A helical minibinder against a Microviridae nonstructural protein

A phenylalanine on a strand of the target, with other aromatic side chains nearby, marks this site on a nonstructural protein from unclassified Microviridae. The sequence used may be one domain of that protein, and the binder is a 92-residue chain with three helices. All structures are predicted, and effects on binding are computed from them rather than measured.

Target sequence: MIYKIYSIFDAKVEAYLAPIFLRSHGEAIRSFEGAALDEKSQFHRNAEDYTLFHLGEFDDSTALFQMEMIPVPLAKAHEVLARQASAA

Starting binder: SARRRSARLRRAMALALRRIARTGLYRRFRRRGYSAEERLRLIAANRASSLDLYDFLYGYTGDDDLYRLQRRAANRFYDALERRVRRRARRR

This is the structural model for those sequences.
Amino acid sequence: MIYKIYSIFDAKVEAYLAPIFLRSHGEAIRSFEGAALDEKSQFHRNAEDYTLFHLGEFDDSTALFQMEMIPVPLAKAHEVLARQASAA
Amino acid sequence: SARRRSARLRRAMALALRRIARTGLYRRFRRRGYSAEERLRLIAANRASSLDLYDFLYGYTGDDDLYRLQRRAANRFYDALERRVRRRARRR
């Protein structure tokens, strides 16, 4: 089984949050969108600061760990909010 | 087995944390001249955001083992960062 490894970069602090393991980019993006749309979350209140990245993969069956050479951006919280407002 | 899966996931989490620690919050503290109090506040904010994200993910995945593993590993990581900040503040 392959876990994909993601993190959110906080541009104000210039630091990644602790990593998350999910099965697909779609799952990661949907989860991040949910966090960005939650009015109580920092991902909503400070949406300009947060970007979702793919960092690499972990094969649970072989324990092989492969990292991207550089993190790959997948979504920005402020763009999620902008798209949702337009779709409404 | 569940124990072997948990051990492999703990190792993967530790490796991923080590990778991002070298480029993230730790490097920024070195470059900007933040006080110890400011550094602890930023670590606490980063921890809170990480744990909030795990709570949202748990609502999506329902994977109890992954949720608990990630929260525990993240808290250990942030505890170690706080300890490092406090140790450096005492160094004379």

Each round applies swaps to the working design, the best so far, and is compared with it.

Round 1. The swaps modeled are p.Ala16Arg/p.Leu57Tyr, and they appear to impair binding severely. Binder Ala16 (helix 1) rests on target Pro19, and binder Leu57 (helix 2) on target Ile20 and Leu22. The variant cannot be placed reliably. Either larger side chain may crowd its nonpolar site, and both are discarded.

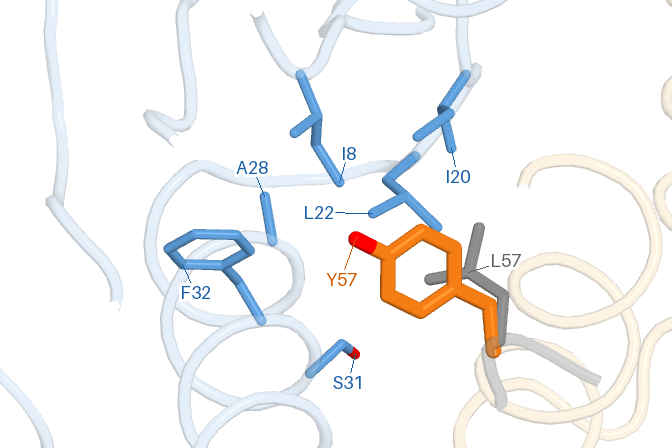
The p.Leu57Tyr swap near target Ile20, Leu22 and Ser31, with the old side chain gray, the new one orange and target residues blue. Throughout, dashed lines are the polar contacts of just the one model drawn; the description keeps to bonds found in a majority of the models.

Round 2. Applied to this binder, p.Ala12Leu/p.Leu57Lys is predicted to be highly detrimental. Binder Ala12 (helix 1) sits against target Phe21, Phe58 and Phe65; leucine trades Phe65 for Tyr3. Lysine at 57 keeps target Leu22 but loses Ile20. The binder shifts, and its Arg5 and Arg8 lose hydrogen bonds. Bulk among the rings or charge on a nonpolar patch could be responsible. Neither swap is kept.

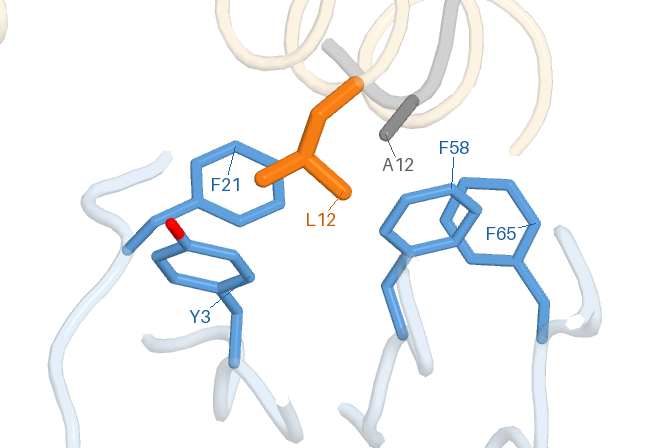
The p.Ala12Leu swap beside target Tyr3, Phe21, Phe58 and Phe65.

Round 3. Against the working design, the p.Ser50Ala/p.Tyr60Trp variant's predicted hold is far looser. In helix 2, binder Ser50 hydrogen-bonds to the backbone of target Ala18, and binder Tyr60 lies against target Glu27 and Arg30. Alanine lacks the hydroxyl and tryptophan needs more room, but no dependable complex emerges to distinguish these explanations. The pair is dropped.

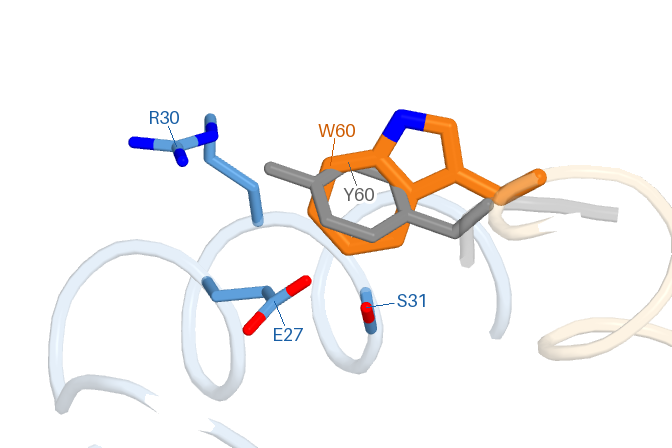
The p.Tyr60Trp swap beside target Glu27, Arg30 and Ser31.

Round 4. With p.Ile20Val/p.Asn46His in the binder, computed affinity stays about level. Valine (helix 1) preserves the isoleucine's contacts with target Tyr16 and Pro19. Binder Asn46 (helix 2) only grazes the target, whereas histidine hydrogen-bonds to target Asp10 and meets Ala15 and Leu17. Binder Ser49 loses its bond to target Gln42, so gains and losses may cancel. The working design is unchanged.

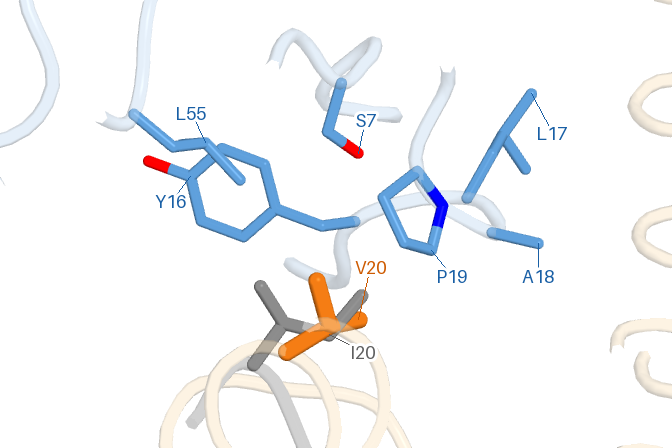
The p.Ile20Val swap near target Tyr16, Pro19 and Leu55.

Round 5. Modeled next is p.Gly24Met/p.Tyr78Arg, which appears to weaken binding greatly. Binder Gly24 (helix 1) skims target Glu14 and Ala15, where methionine may lack room. Binder Tyr78 (helix 3) hydrogen-bonds to the backbone of target Ala18, a bond arginine may not reproduce. With no trustworthy placement, the cause stays open, and both are rejected.

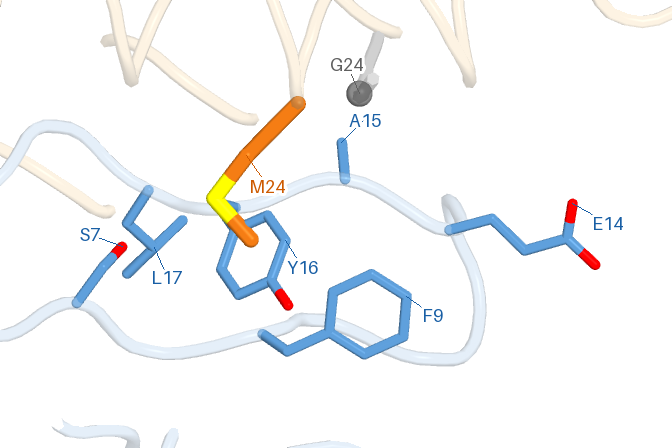
The p.Gly24Met swap, overlaid on the earlier design's pose, near target Glu14, Ala15 and Tyr16.

Round 6. The pair p.Leu17Asn/p.Phe56Tyr is predicted to benefit binding. Asparagine (helix 1) retains the leucine's contact with target Pro19 but gives up Ala18. Tyrosine (helix 2) lies against target Ala35, Asp38 and Ser41, as phenylalanine does, and adds a hydrogen bond to Asp38. A hydroxyl plausibly suits this polar edge, although its effect is not isolated. Both swaps enter the working design.

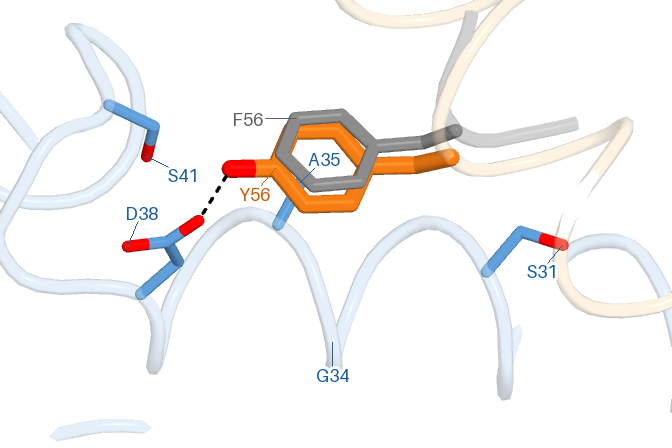
The p.Phe56Tyr swap beside target Ala35, Asp38 and Ser41.

Round 7. The p.Leu66Phe variant's modeled grip is much looser than the working design's. Binder Leu66 (helix 3) touches target Phe21, and phenylalanine reaches Tyr3 as well. The contacts do not explain the decline, though a rigid ring may fit poorly here. Leucine stays.

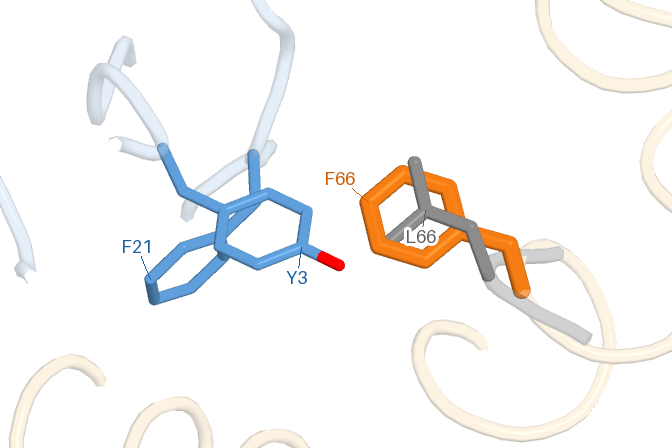
The p.Leu66Phe swap beside target Tyr3 and Phe21.

Round 8. When p.Leu9Met/p.Gln70Leu is introduced, expected affinity falls steeply. Binder Leu9 (helix 1) nestles against target Tyr3, Phe21 and Phe58, while binder Gln70 (helix 3) hydrogen-bonds to the Phe21 backbone. Leucine cannot supply that bond, and flexible methionine may fit the rings less well. The variant has no reliable bound position and is set aside.

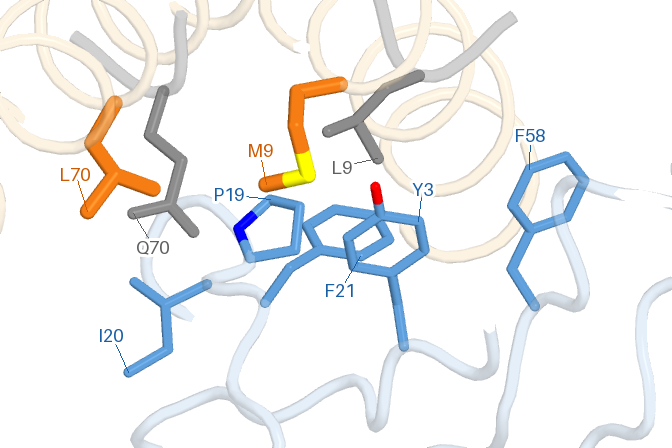
The p.Leu9Met/p.Gln70Leu swaps near target Tyr3, Phe21 and Phe58.

Round 9. Here the model carries p.Asn46His/p.Leu53Ala, which appears to enhance binding. By now binder Asn46 hydrogen-bonds to the backbone of target Tyr16 and touches Leu17, and histidine does likewise. Alanine at 53 (helix 2) relinquishes target Ile8 and Ile20 but keeps Phe43. Binder Asp63 gains a salt bridge to target Arg23. The smaller residue may let the helix settle better, but neither swap can be credited alone. Both are carried forward.

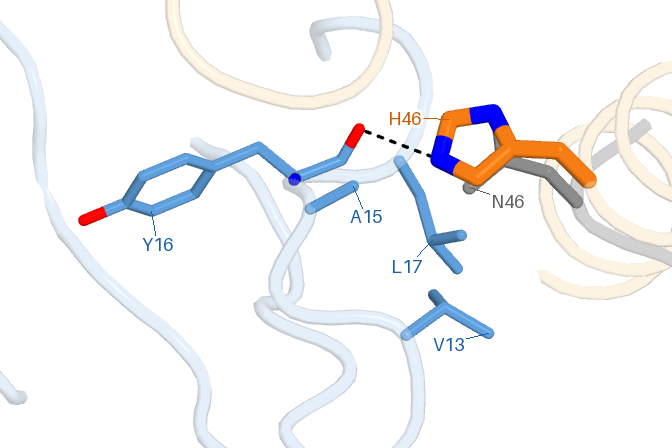
The p.Asn46His swap beside target Ala15, Tyr16 and Leu17.

Round 10. Applied alone, p.Tyr60Gln is predicted to favor binding. The binder's tyrosine now lies on target Arg30 and Ser31, and glutamine keeps only Ser31. Elsewhere, binder Arg28 gains a hydrogen bond to the target Lys12 backbone, and binder Arg31 a salt bridge to target Glu14. A slim polar side chain may suit this polar helix face better than a ring, consistent with round 3. Glutamine is adopted.

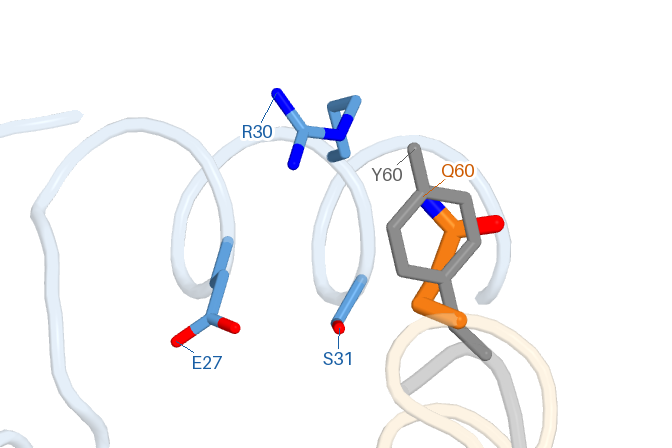
The p.Tyr60Gln swap near target Glu27, Arg30 and Ser31.

Round 11. Compared with the working design, p.Ala16Ile/p.Asp52Ser gives a looser predicted hold. Isoleucine extends the alanine's contacts, target Pro19 and Phe21, to Ile5, Phe65 and Met67. Binder position 52 (helix 2) only brushes target Gln42 and Phe43 in either form. The bonds just gained by binder Arg28 and Arg31 disappear, suggesting that added bulk may displace helix 1. Neither swap is retained.

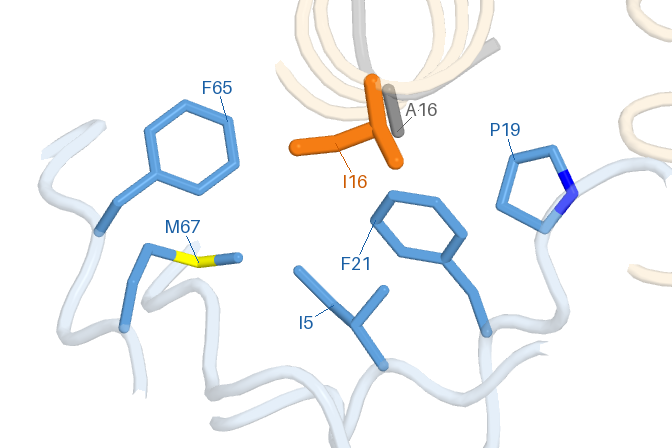
The p.Ala16Ile swap among target Ile5, Pro19, Phe21, Phe65 and Met67.

Round 12. With p.Arg28Gly/p.Tyr78Asn, computed affinity falls. Binder Arg28 (helix 1) bonds to the target Lys12 backbone, touches Val13 and pairs with Glu14, while binder Tyr78 bonds to the target Ala18 backbone. Neither replacement keeps a stable contact, probably for lack of reach, and binder His46 also loses target Asp10. Arginine and tyrosine remain.

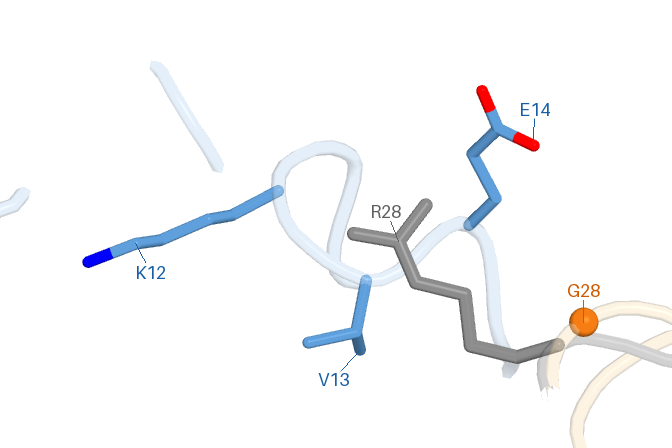
The p.Arg28Gly swap beside target Lys12, Val13 and Glu14.

Round 13. Modeled by itself, p.Ile20Val appears to impair binding. Binder Ile20 now spans target Tyr16 and Leu55; valine keeps Tyr16 and touches Pro19 but loses Leu55. The longer side chain probably fills this recess better. In round 4, histidine or the different background may have masked that cost. Isoleucine stays.

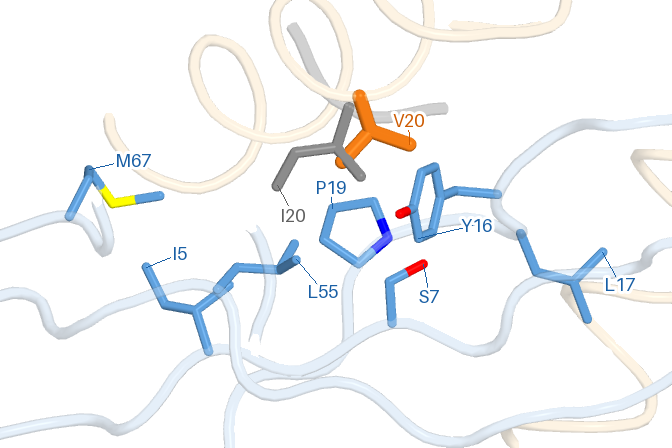
The p.Ile20Val swap near target Tyr16, Pro19 and Leu55.

Round 14. In this binder, p.Ala21Val is predicted to be roughly neutral. Both residues, in helix 1, make only glancing contact with target Tyr16, Leu17 and Ala18, and valine also skims Pro19. Binder His46 exchanges its bond to target Asp10 for one to the Tyr16 backbone. The position seems peripheral, and alanine is kept.

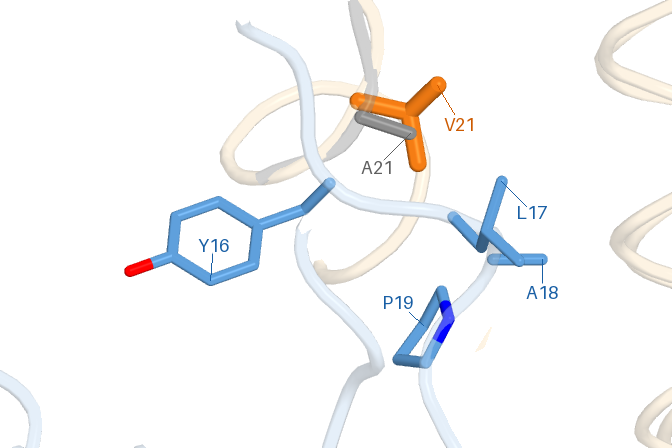
The p.Ala21Val swap near target Tyr16, Leu17, Ala18 and Pro19.

Round 15. The p.Arg4Glu/p.Leu57Ala variant's modeled hold is firmer than the working design's. Binder position 4 (helix 1) makes no lasting contact either way, though reversing its charge could matter indirectly. Alanine at 57 gives up packing against target Ile20, Leu22 and Ser31, but its backbone hydrogen-bonds to Ser31. Binder Tyr56 gains target Gly34, and binder Gln60 bonds to target Arg30. Helix 2 may approach more closely, which would fit the setbacks with tyrosine and lysine here. Both swaps are adopted, their effects unseparated.

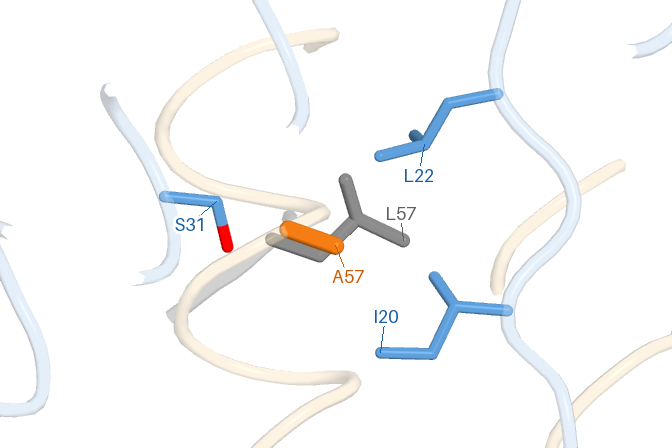
The p.Leu57Ala swap beside target Ile20, Leu22 and Ser31.

Round 16. On adding p.Ala21Phe/p.Thr61Ser, expected affinity drops. Phenylalanine finds no consistent contact where alanine skims the target, and serine (helix 2), like threonine, only grazes target Leu22 and Glu27. Binder Arg28 and His46 lose their hydrogen bonds to target Lys12 and Asp10, for reasons the local contacts leave unclear. Both swaps are discarded.

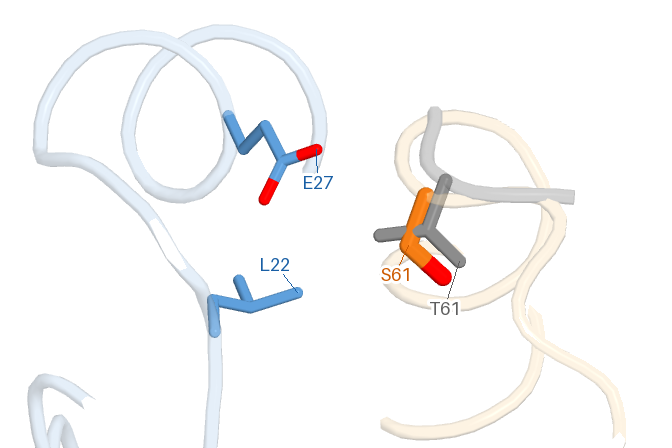
The p.Thr61Ser swap near target Leu22 and Glu27.

The best design is that of round 15, carrying p.Arg4Glu/p.Leu17Asn/p.Asn46His/p.Leu53Ala/p.Phe56Tyr/p.Leu57Ala/p.Tyr60Gln. Its interface is modeled with confidence, and it is predicted to bind far better than the starting binder.

Final binder: SARERSARLRRAMALANRRIARTGLYRRFRRRGYSAEERLRLIAAHRASSLDAYDYAYGQTGDDDLYRLQRRAANRFYDALERRVRRRARRR

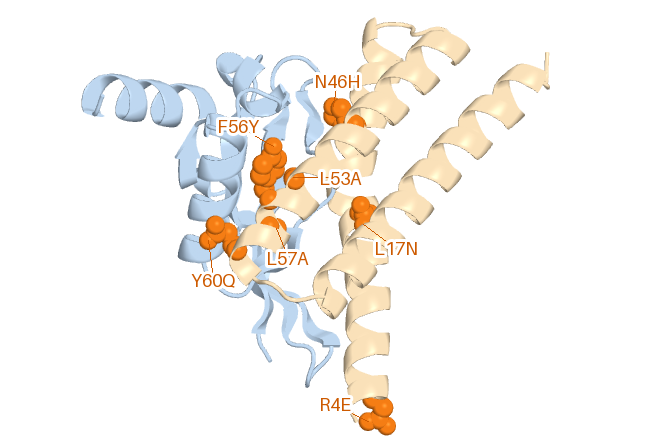
The final complex, with the target pale blue, the binder pale orange and side chains that differ from the start as orange spheres.

Around target Phe21, Pro19 and the neighboring rings, the predictions favor modest nonpolar side chains: binder Leu9, Ala12, Ala16 and Leu66, with Ile20 reaching target Leu55. They favor keeping hydrogen bonds from binder Ser50, Tyr78, Tyr54 and Gln70 to the target backbone at Ala18, Pro19 and Phe21. Near target Asp10 to Glu14, the preferred design uses binder His46, Arg28 and Arg31. Further along helix 2, the predictions favor alanine at 53 and 57, tyrosine at 56 for target Asp38, and glutamine at 60 for target Arg30.

Many of these preferences rest on paired swaps and remain inferences. The predictions argue against shortening binder Ile20, removing the backbone-binding side chains, or adding bulk at binder positions 12, 16, 24, 57, 60 and 66, even where a larger residue touches more of the target.